# Designing an antibody Fv against a Methanocalculus RelE family toxin

A phenylalanine ends the target chain, and its ring marks one edge of a site rich in arginines. The target is a RelE family toxin from a type II toxin-antitoxin system in Methanocalculus, and the binder is an antibody Fv. All structures and outcomes here are computed predictions, untested by experiment.

Target sequence: MDLYEIHIRKSVEKDIANVPREHVSRILNAVEDLMQNPVPHSARKLSGSVSIYRIRVGEYRILYEVCHEKKQITVVFVRHRRTAYRGF

Starting Fv: VH: QVQLVESGAEVKKPGSSVKVSCKASGGIDEDFALSWVRQAPGQGPEWMGGILLEYGITKYAPKFQGRVTITADDFAGTVYMELSSLRSEDTAMYYCAKILNPWIDMAMDVWGKGTTVTVSS VL: QSVLTQPPSVSAAPGQKVTISCSGSSSNTGIGGVSWYQQLPGTAPKLLIYDSSKRPSGIPDRFSGSKSGTSATLGITGLQTGDEADYYCGTLDGSLGDSYVFGGGTKLTVL

This is the structural model for those sequences.
Amino acid sequence: MDLYEIHIRKSVEKDIANVPREHVSRILNAVEDLMQNPVPHSARKLSGSVSIYRIRVGEYRILYEVCHEKKQITVVFVRHRRTAYRGF
Amino acid sequence: QVQLVESGAEVKKPGSSVKVSCKASGGIDEDFALSWVRQAPGQGPEWMGGILLEYGITKYAPKFQGRVTITADDFAGTVYMELSSLRSEDTAMYYCAKILNPWIDMAMDVWGKGTTVTVSS
Amino acid sequence: QSVLTQPPSVSAAPGQKVTISCSGSSSNTGIGGVSWYQQLPGTAPKLLIYDSSKRPSGIPDRFSGSKSGTSATLGITGLQTGDEADYYCGTLDGSLGDSYVFGGGTKLTVL
Repeated sequence: MDLYEIHIRKSVEKDIANVPREHVSRILNAVEDLMQNPVPHSARKLSGSVSIYRIRVGEYRILYEVCHEKKQITVVFVRHRRTAYRGF
Repeated sequence: QVQLVESGAEVKKPGSSVKVSCKASGGIDEDFALSWVRQAPGQGPEWMGGILLEYGITKYAPKFQGRVTITADDFAGTVYMELSSLRSEDTAMYYCAKILNPWIDMAMDVWGKGTTVTVSS
Repeated sequence: QSVLTQPPSVSAAPGQKVTISCSGSSSNTGIGGVSWYQQLPGTAPKLLIYDSSKRPSGIPDRFSGSKSGTSATLGITGLQTGDEADYYCGTLDGSLGDSYVFGGGTKLTVL
């Protein structure tokens, strides 16, 4: 089985640093699981996109982009649900 | 496909309030968000505020803060905008509009036909 | 004075290309995605471009968007008489608490 390669934007390093330590491991495990299954049943494709998805981990939302041709996943952000939405 | 229908046109006196409804149908989910936008005759559109429906989170433009209230009937998919202390310059077309993807920005892809509010003595 | 500055009007002949600019600041167009709307007479605005360069489903590729620095541009090729409308840019403005703002609008005339 070919695994997807995980790439993280530099801004996501800052997002994760803002996550309380007790939640970080669950978020990282959920991201790691995408290597085997980039579009799990719980993932939701974002409206208006071709390849951008989000998953939920407790109160956090993980937005990522999938490139099947390159077997790559790029994590776009990790944010608390109250701050994940632009303008709200 | 999401469809948005605003309530009917209103004629109001200065100093009163108006409450406009917007019924959404066809695709309401966790990310569903609506804006209220008005447009006075001969003017460009003006964003008034919005609501992220599932969470009841609202945001108002500073110009309207204190005069506008946006609420929702969670189970019916109806959103309300109430504008108080009406003045003649509040005469405009009022639109509700669905935010395409509130994760990214507040671009509005589905618009109602609009409803007219006229403020006159 | 609009937060987002657009030329008040542009014109071109059918089949030609036009561009419409939207100039903002570091608190809005400099950091956020820009949307573009077409408003035909007597109708609600219609989204043409979101996130500076993406087209929603149903918008033909003769409409394009781009951004450089704090300036965004809508491009329209193969102009048709039906493209005659008002065009507005829009974005979030961080100096206004992440409120949404529209540009002042550009009237496109197709001669």

Numbering is sequential along each chain and follows no antibody scheme. Each mutant is compared with the parent, the best design so far.

## 1. Heavy-chain E30H and I99F

With heavy-chain E30H and I99F, the mutant scores below the parent. In the parent, heavy-chain Glu30 in CDR-H1 forms salt bridges with target Arg54, Arg56 and Arg61, while heavy-chain Ile99 in CDR-H3 rests against target Phe88. Histidine gives up the negative charge, and phenylalanine adds bulk. Either could be responsible, but the mutant has no reliable pose to inspect.

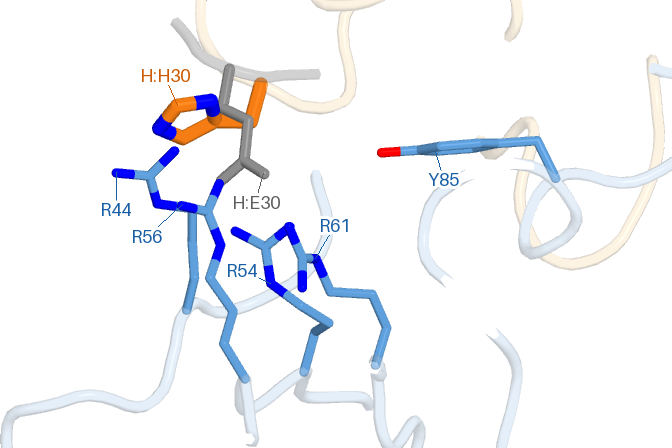
Heavy-chain E30H, with the old side chain in gray, the new one in orange, and target Arg44, Arg54, Arg56, Arg61 and Tyr85 in blue. Here and below, any dashes link polar atoms that lie close in one sampled model; the description keeps to bonds found in a majority of the models.

## 2. Heavy-chain Y55E and light-chain K54S

Heavy-chain Y55E with light-chain K54S is predicted to be tolerated, scoring about level, and the parent stays. Heavy-chain Tyr55 in CDR-H2 hydrogen bonds to target Arg61 and lies against Arg81 and Tyr85. Light-chain Lys54 in CDR-L2 makes no lasting contact. Glutamate might trade ring packing for charge attraction, though the mutant's placement is too uncertain to confirm this.

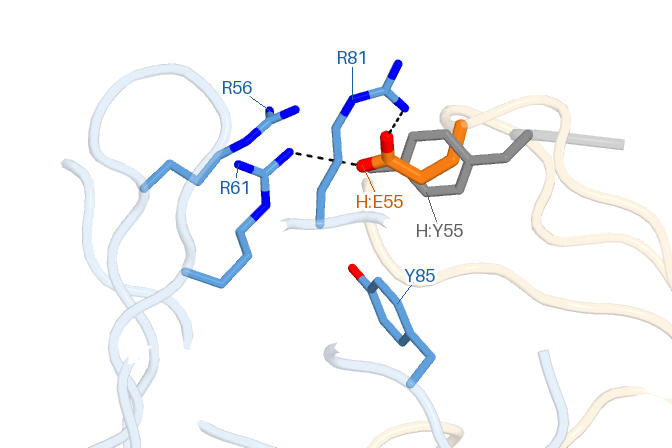
Heavy-chain Y55E beside target Arg56, Arg61, Arg81 and Tyr85.

## 3. Heavy-chain E30K and light-chain D98Q

Pairing heavy-chain E30K with light-chain D98Q is predicted to be damaging. Lysine puts a positive charge where glutamate pairs with three target arginines, so repulsion is a plausible cause. Light-chain Asp98 in CDR-L3 only grazes target Gly87, but its replacement removes another negative charge. The new contacts cannot be assigned with confidence.

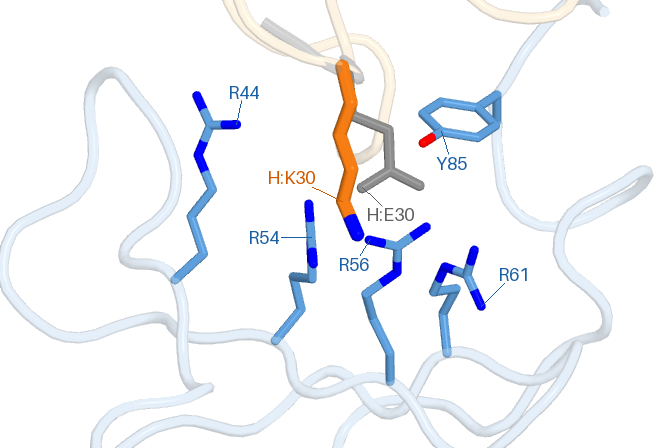
Heavy-chain E30K laid onto the parent's pose, near target Arg44, Arg54, Arg56 and Arg61.

## 4. Heavy-chain N101D and light-chain Y50W

The mutant carrying heavy-chain N101D and light-chain Y50W comes out behind in the prediction. Both original residues hold the same target loop. Heavy-chain Asn101 in CDR-H3 touches target Leu46 and hydrogen bonds to the Ser47 backbone, while light-chain Tyr50, a framework residue, bonds to the target Gly48 backbone. Aspartate loses the amide donor and tryptophan the hydroxyl, which may disrupt these bonds. No dependable pose emerges.

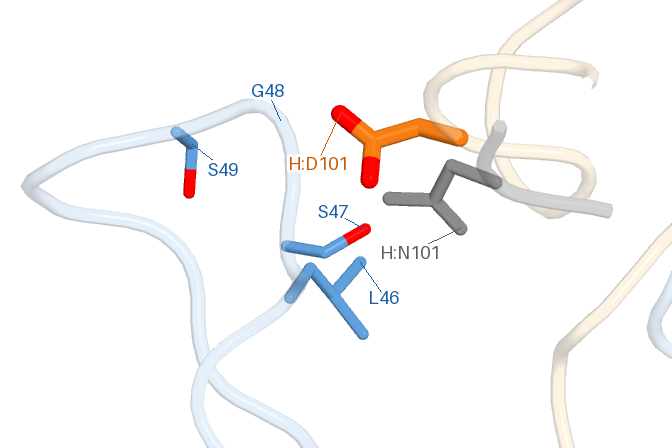
Heavy-chain N101D beside target Leu46, Ser47, Gly48 and Ser49.

## 5. Heavy-chain E30R and P102L

Heavy-chain E30R and P102L together score below the parent. Arginine again reverses the charge facing the target's arginines. Heavy-chain Pro102 sits against target Tyr85 and shares a backbone hydrogen bond with Arg86, and leucine may loosen this part of CDR-H3. Both explanations rest on the parent's structure, since the mutant's is uncertain.

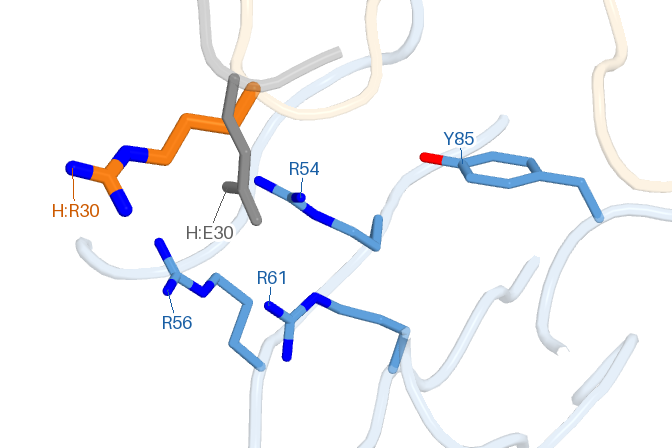
Heavy-chain E30R with target Arg54, Arg56, Arg61 and Tyr85.

## 6. Heavy-chain K59H and W103D

The prediction puts heavy-chain K59H with W103D behind the parent. Heavy-chain Trp103 in CDR-H3 fills a pocket lined by target Leu46, Arg54, Arg61, Phe77, Ala84 and Tyr85. Despite the nearby arginines, aspartate is probably too small and polar for it. Heavy-chain Lys59 in CDR-H2 lies against target Phe88, so that change may also matter. The mutant cannot be placed reliably.

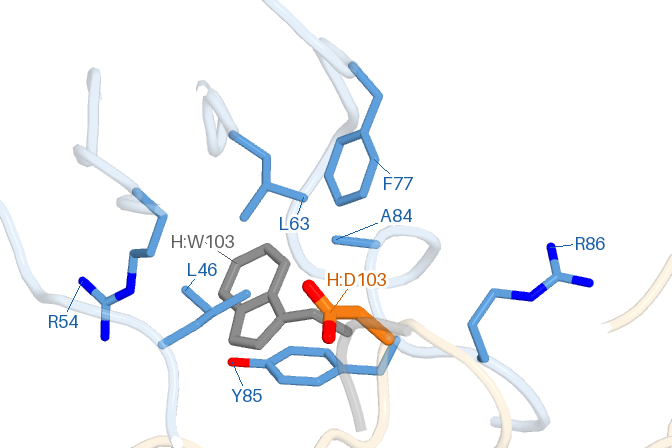
Heavy-chain W103D laid onto the parent's pose, among target Leu46, Arg54, Leu63, Phe77 and Tyr85.

## 7. Heavy-chain L52F and light-chain Y50V

Combining heavy-chain L52F with light-chain Y50V is predicted to be damaging. Heavy-chain Leu52 in CDR-H2 nestles against target Tyr85 and Phe88, where another ring may not fit. Valine lacks the reach and hydroxyl that light-chain Tyr50 offers target Gly48. Without a trustworthy pose, both remain possible causes.

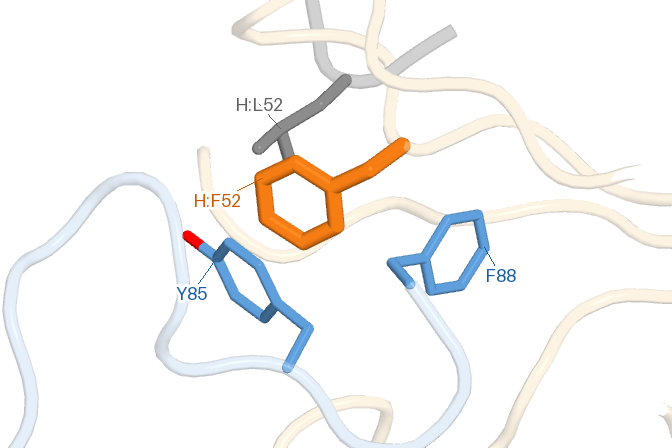
Heavy-chain L52F next to target Tyr85 and Phe88.

## 8. Heavy-chain D105M and light-chain L92F

With heavy-chain D105M and light-chain L92F, the mutant scores about even with the parent and is not kept. Heavy-chain Asp105 only brushes target Arg86, and methionine finds no steady partner. In CDR-L3, light-chain Leu92 contacts target Arg86 and Gly87, while phenylalanine keeps only Gly87. Contacts appear elsewhere, including a backbone hydrogen bond between heavy-chain Trp103 and target Arg86, but bring no net benefit.

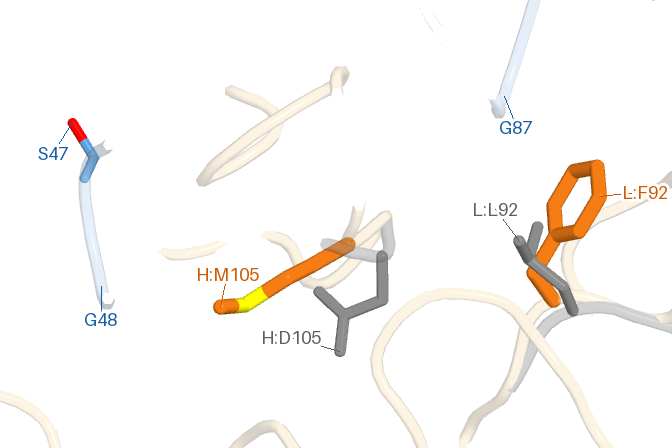
Light-chain L92F and heavy-chain D105M, with the parent laid onto the new pose, near target Ser47, Gly48 and Gly87.

## 9. Heavy-chain P102E and W103D

Heavy-chain P102E and W103D come out behind in the prediction. Two acids replace the proline and tryptophan rings that meet target Tyr85 and the adjoining pocket, and no convincing pose results. Negative charge seems a poor substitute for shape and hydrophobic surface here.

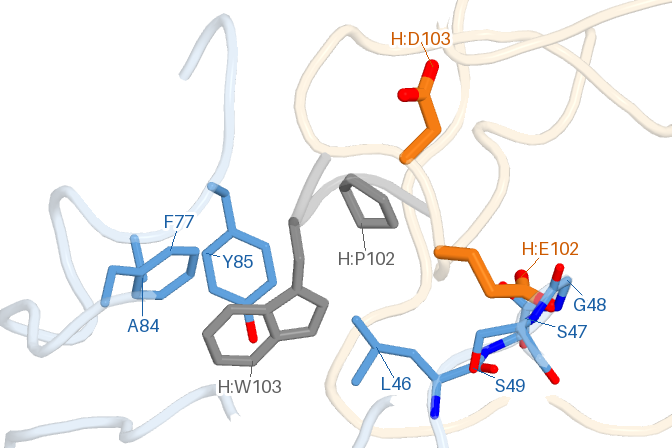
Heavy-chain P102E and W103D laid onto the parent's pose, with target Leu46, Phe77, Ala84 and Tyr85.

## 10. Heavy-chain L52I and W103Y

The mutant with heavy-chain L52I and W103Y scores far above the parent and replaces it. Heavy-chain Tyr103 keeps all of tryptophan's pocket contacts, reaches target Leu63 and adds a hydrogen bond to Arg54. A ring with a polar tip appears well suited to a hydrophobic pocket edged by arginines.

Heavy-chain Ile52 still meets target Tyr85 and Phe88. Nearby, heavy-chain Ile57 gains contact with target Tyr85, and heavy-chain Ala33 loses target Phe88. The tyrosine offers the more visible explanation, but neither change is tested alone.

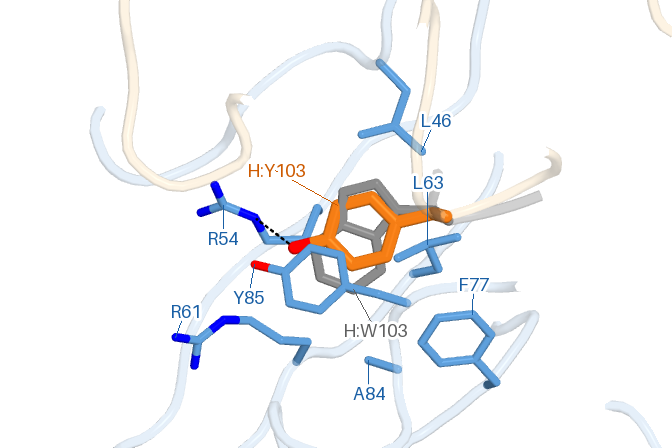
Heavy-chain W103Y among target Leu46, Arg54, Arg61, Leu63, Phe77 and Tyr85.

## 11. Heavy-chain Y55E and light-chain D98P

Heavy-chain Y55E with light-chain D98P is predicted to be advantageous, and both changes carry forward. Where tyrosine offers a hydrogen bond to target Arg61, heavy-chain Glu55 forms salt bridges with target Arg61 and Arg81, retains the packing and hydrogen bonds to Tyr85. Light-chain Pro98 settles against target Gly87, which aspartate hardly reaches.

CDR-H1 also adjusts: heavy-chain Glu30 gains a salt bridge with target Arg44, and heavy-chain Asp31 exchanges its contacts with target Tyr85 for a bridge to Arg56. Y55E brings no gain in mutant 2, so the difference may lie in its companion change or the newer parent.

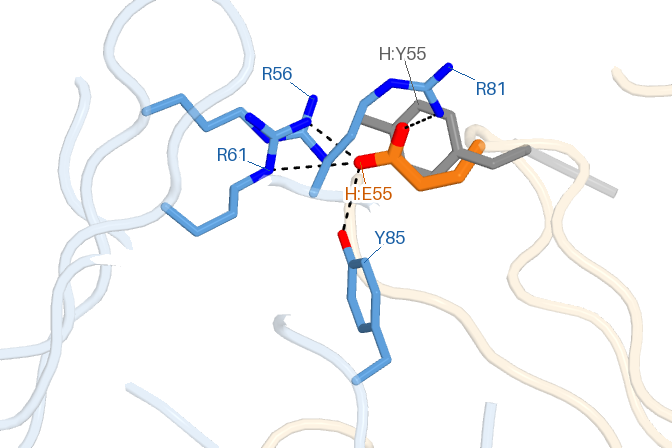
Heavy-chain Y55E with target Arg56, Arg61, Arg81 and Tyr85.

## 12. Heavy-chain D29P and T58P

Introducing heavy-chain D29P and T58P leaves the mutant behind in the prediction. In this parent, heavy-chain Asp29 has no stable contact and Thr58 just skims target Phe88. Neither proline engages the target. However, heavy-chain Glu30 loses a backbone hydrogen bond to target Arg56, and heavy-chain Ile57 loses target Tyr85 and Phe88. Each proline may constrain the backbone enough to displace its neighbor.

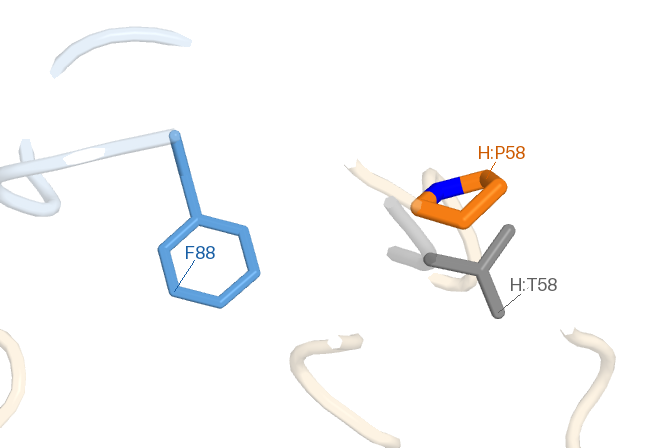
Heavy-chain T58P near target Phe88.

## 13. Heavy-chain M106Y and light-chain G32D

Heavy-chain M106Y and light-chain G32D come out ahead in the prediction, giving a new parent. Heavy-chain Tyr106 in CDR-H3 preserves methionine's packing against target Gly87 and Phe88 and adds a hydrogen bond to the Gly87 backbone. In CDR-L1, light-chain Asp32 turns a glancing contact with target Arg86 into a salt bridge. Together, these gains seem to outweigh the lost backbone bond between heavy-chain Pro102 and target Arg86.

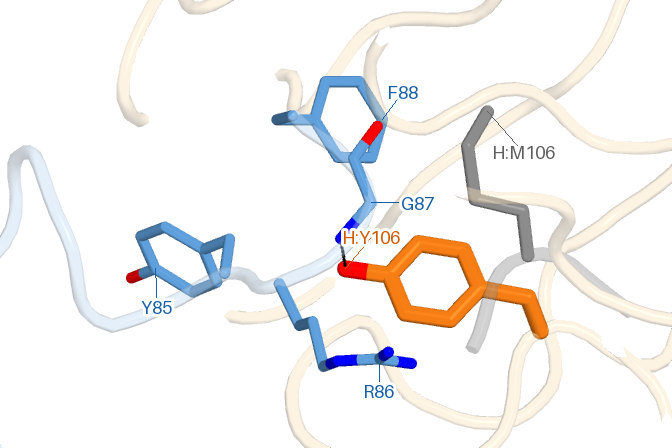
Heavy-chain M106Y beside target Tyr85, Arg86, Gly87 and Phe88.

## 14. Heavy-chain E30D and light-chain L92W

With heavy-chain E30D and light-chain L92W, the mutant scores far below the parent. Heavy-chain Asp30 keeps the charge but bridges target Arg54 and Arg56 instead of Arg44 and Arg54. Light-chain Trp92 still touches target Gly87, while heavy-chain Tyr106 and light-chain Pro98 both lose their hold on it. The shorter acid, crowding by tryptophan, or both could explain the drop, which added contacts with target Arg86 do not offset.

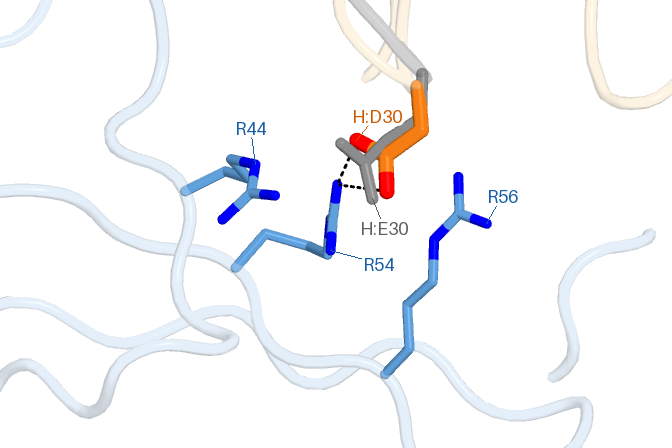
Heavy-chain E30D with target Arg44, Arg54 and Arg56.

## 15. Heavy-chain E30P and Y103H

Heavy-chain E30P with Y103H is predicted to be severely damaging. Proline loses all of glutamate's contacts, and neighboring heavy-chain Asp31 loses its bridge to target Arg56. Heavy-chain His103 stays in the pocket and bonds to the target Ala84 backbone, but gives up Leu46, Arg54 and Arg61. Weaker charge pairing and a less filled pocket probably both contribute.

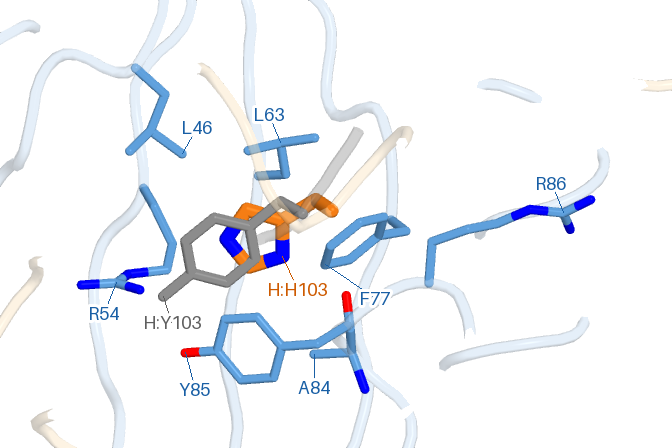
Heavy-chain Y103H among target Leu46, Arg54, Leu63, Phe77, Ala84 and Tyr85.

## What this target wants from a binder

Mutant 13 is the best design, scoring far above the start with a confidently predicted interface. It carries heavy-chain L52I, Y55E, W103Y and M106Y, and light-chain G32D and D98P.

Final Fv: VH: QVQLVESGAEVKKPGSSVKVSCKASGGIDEDFALSWVRQAPGQGPEWMGGIILEEGITKYAPKFQGRVTITADDFAGTVYMELSSLRSEDTAMYYCAKILNPYIDYAMDVWGKGTTVTVSS VL: QSVLTQPPSVSAAPGQKVTISCSGSSSNTGIDGVSWYQQLPGTAPKLLIYDSSKRPSGIPDRFSGSKSGTSATLGITGLQTGDEADYYCGTLDGSLGPSYVFGGGTKLTVL

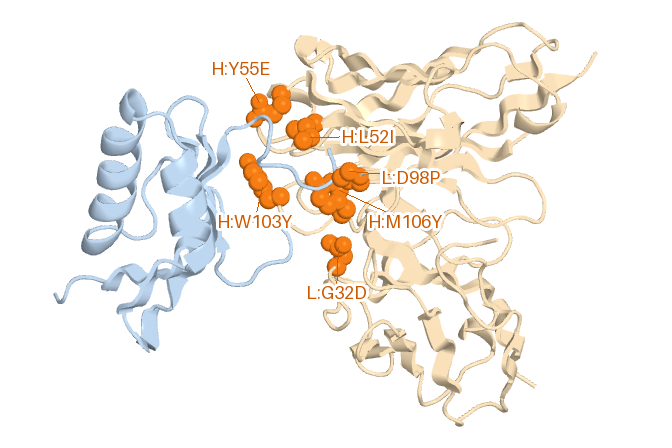
The final complex, with the target in pale blue, the binder in pale orange and the side chains that differ from the start as orange spheres.

Because changes come in pairs, preferences at single positions are inferences. The predictions favor acids facing the target's arginines: heavy-chain Glu30, Asp31, Glu54 and Glu55, and light-chain Asp32. In the pocket around target Leu46, Leu63 and Phe77, they favor an aromatic ring with a polar tip, as in heavy-chain Tyr103.

Around target Tyr85 and Phe88, they favor compact hydrophobic side chains: heavy-chain Ile52, Ile57, Ile99 and Pro102. Exposed target backbone is met by hydrogen bonds from heavy-chain Asn101 and Tyr106 and light-chain Tyr50, and by packing from light-chain Leu92 and Pro98.

The predictions disfavor mutants that replace heavy-chain Glu30 or light-chain Tyr50, put aspartate or histidine in the pocket, place prolines at heavy-chain positions 29 and 58, or bring tryptophan against target Gly87.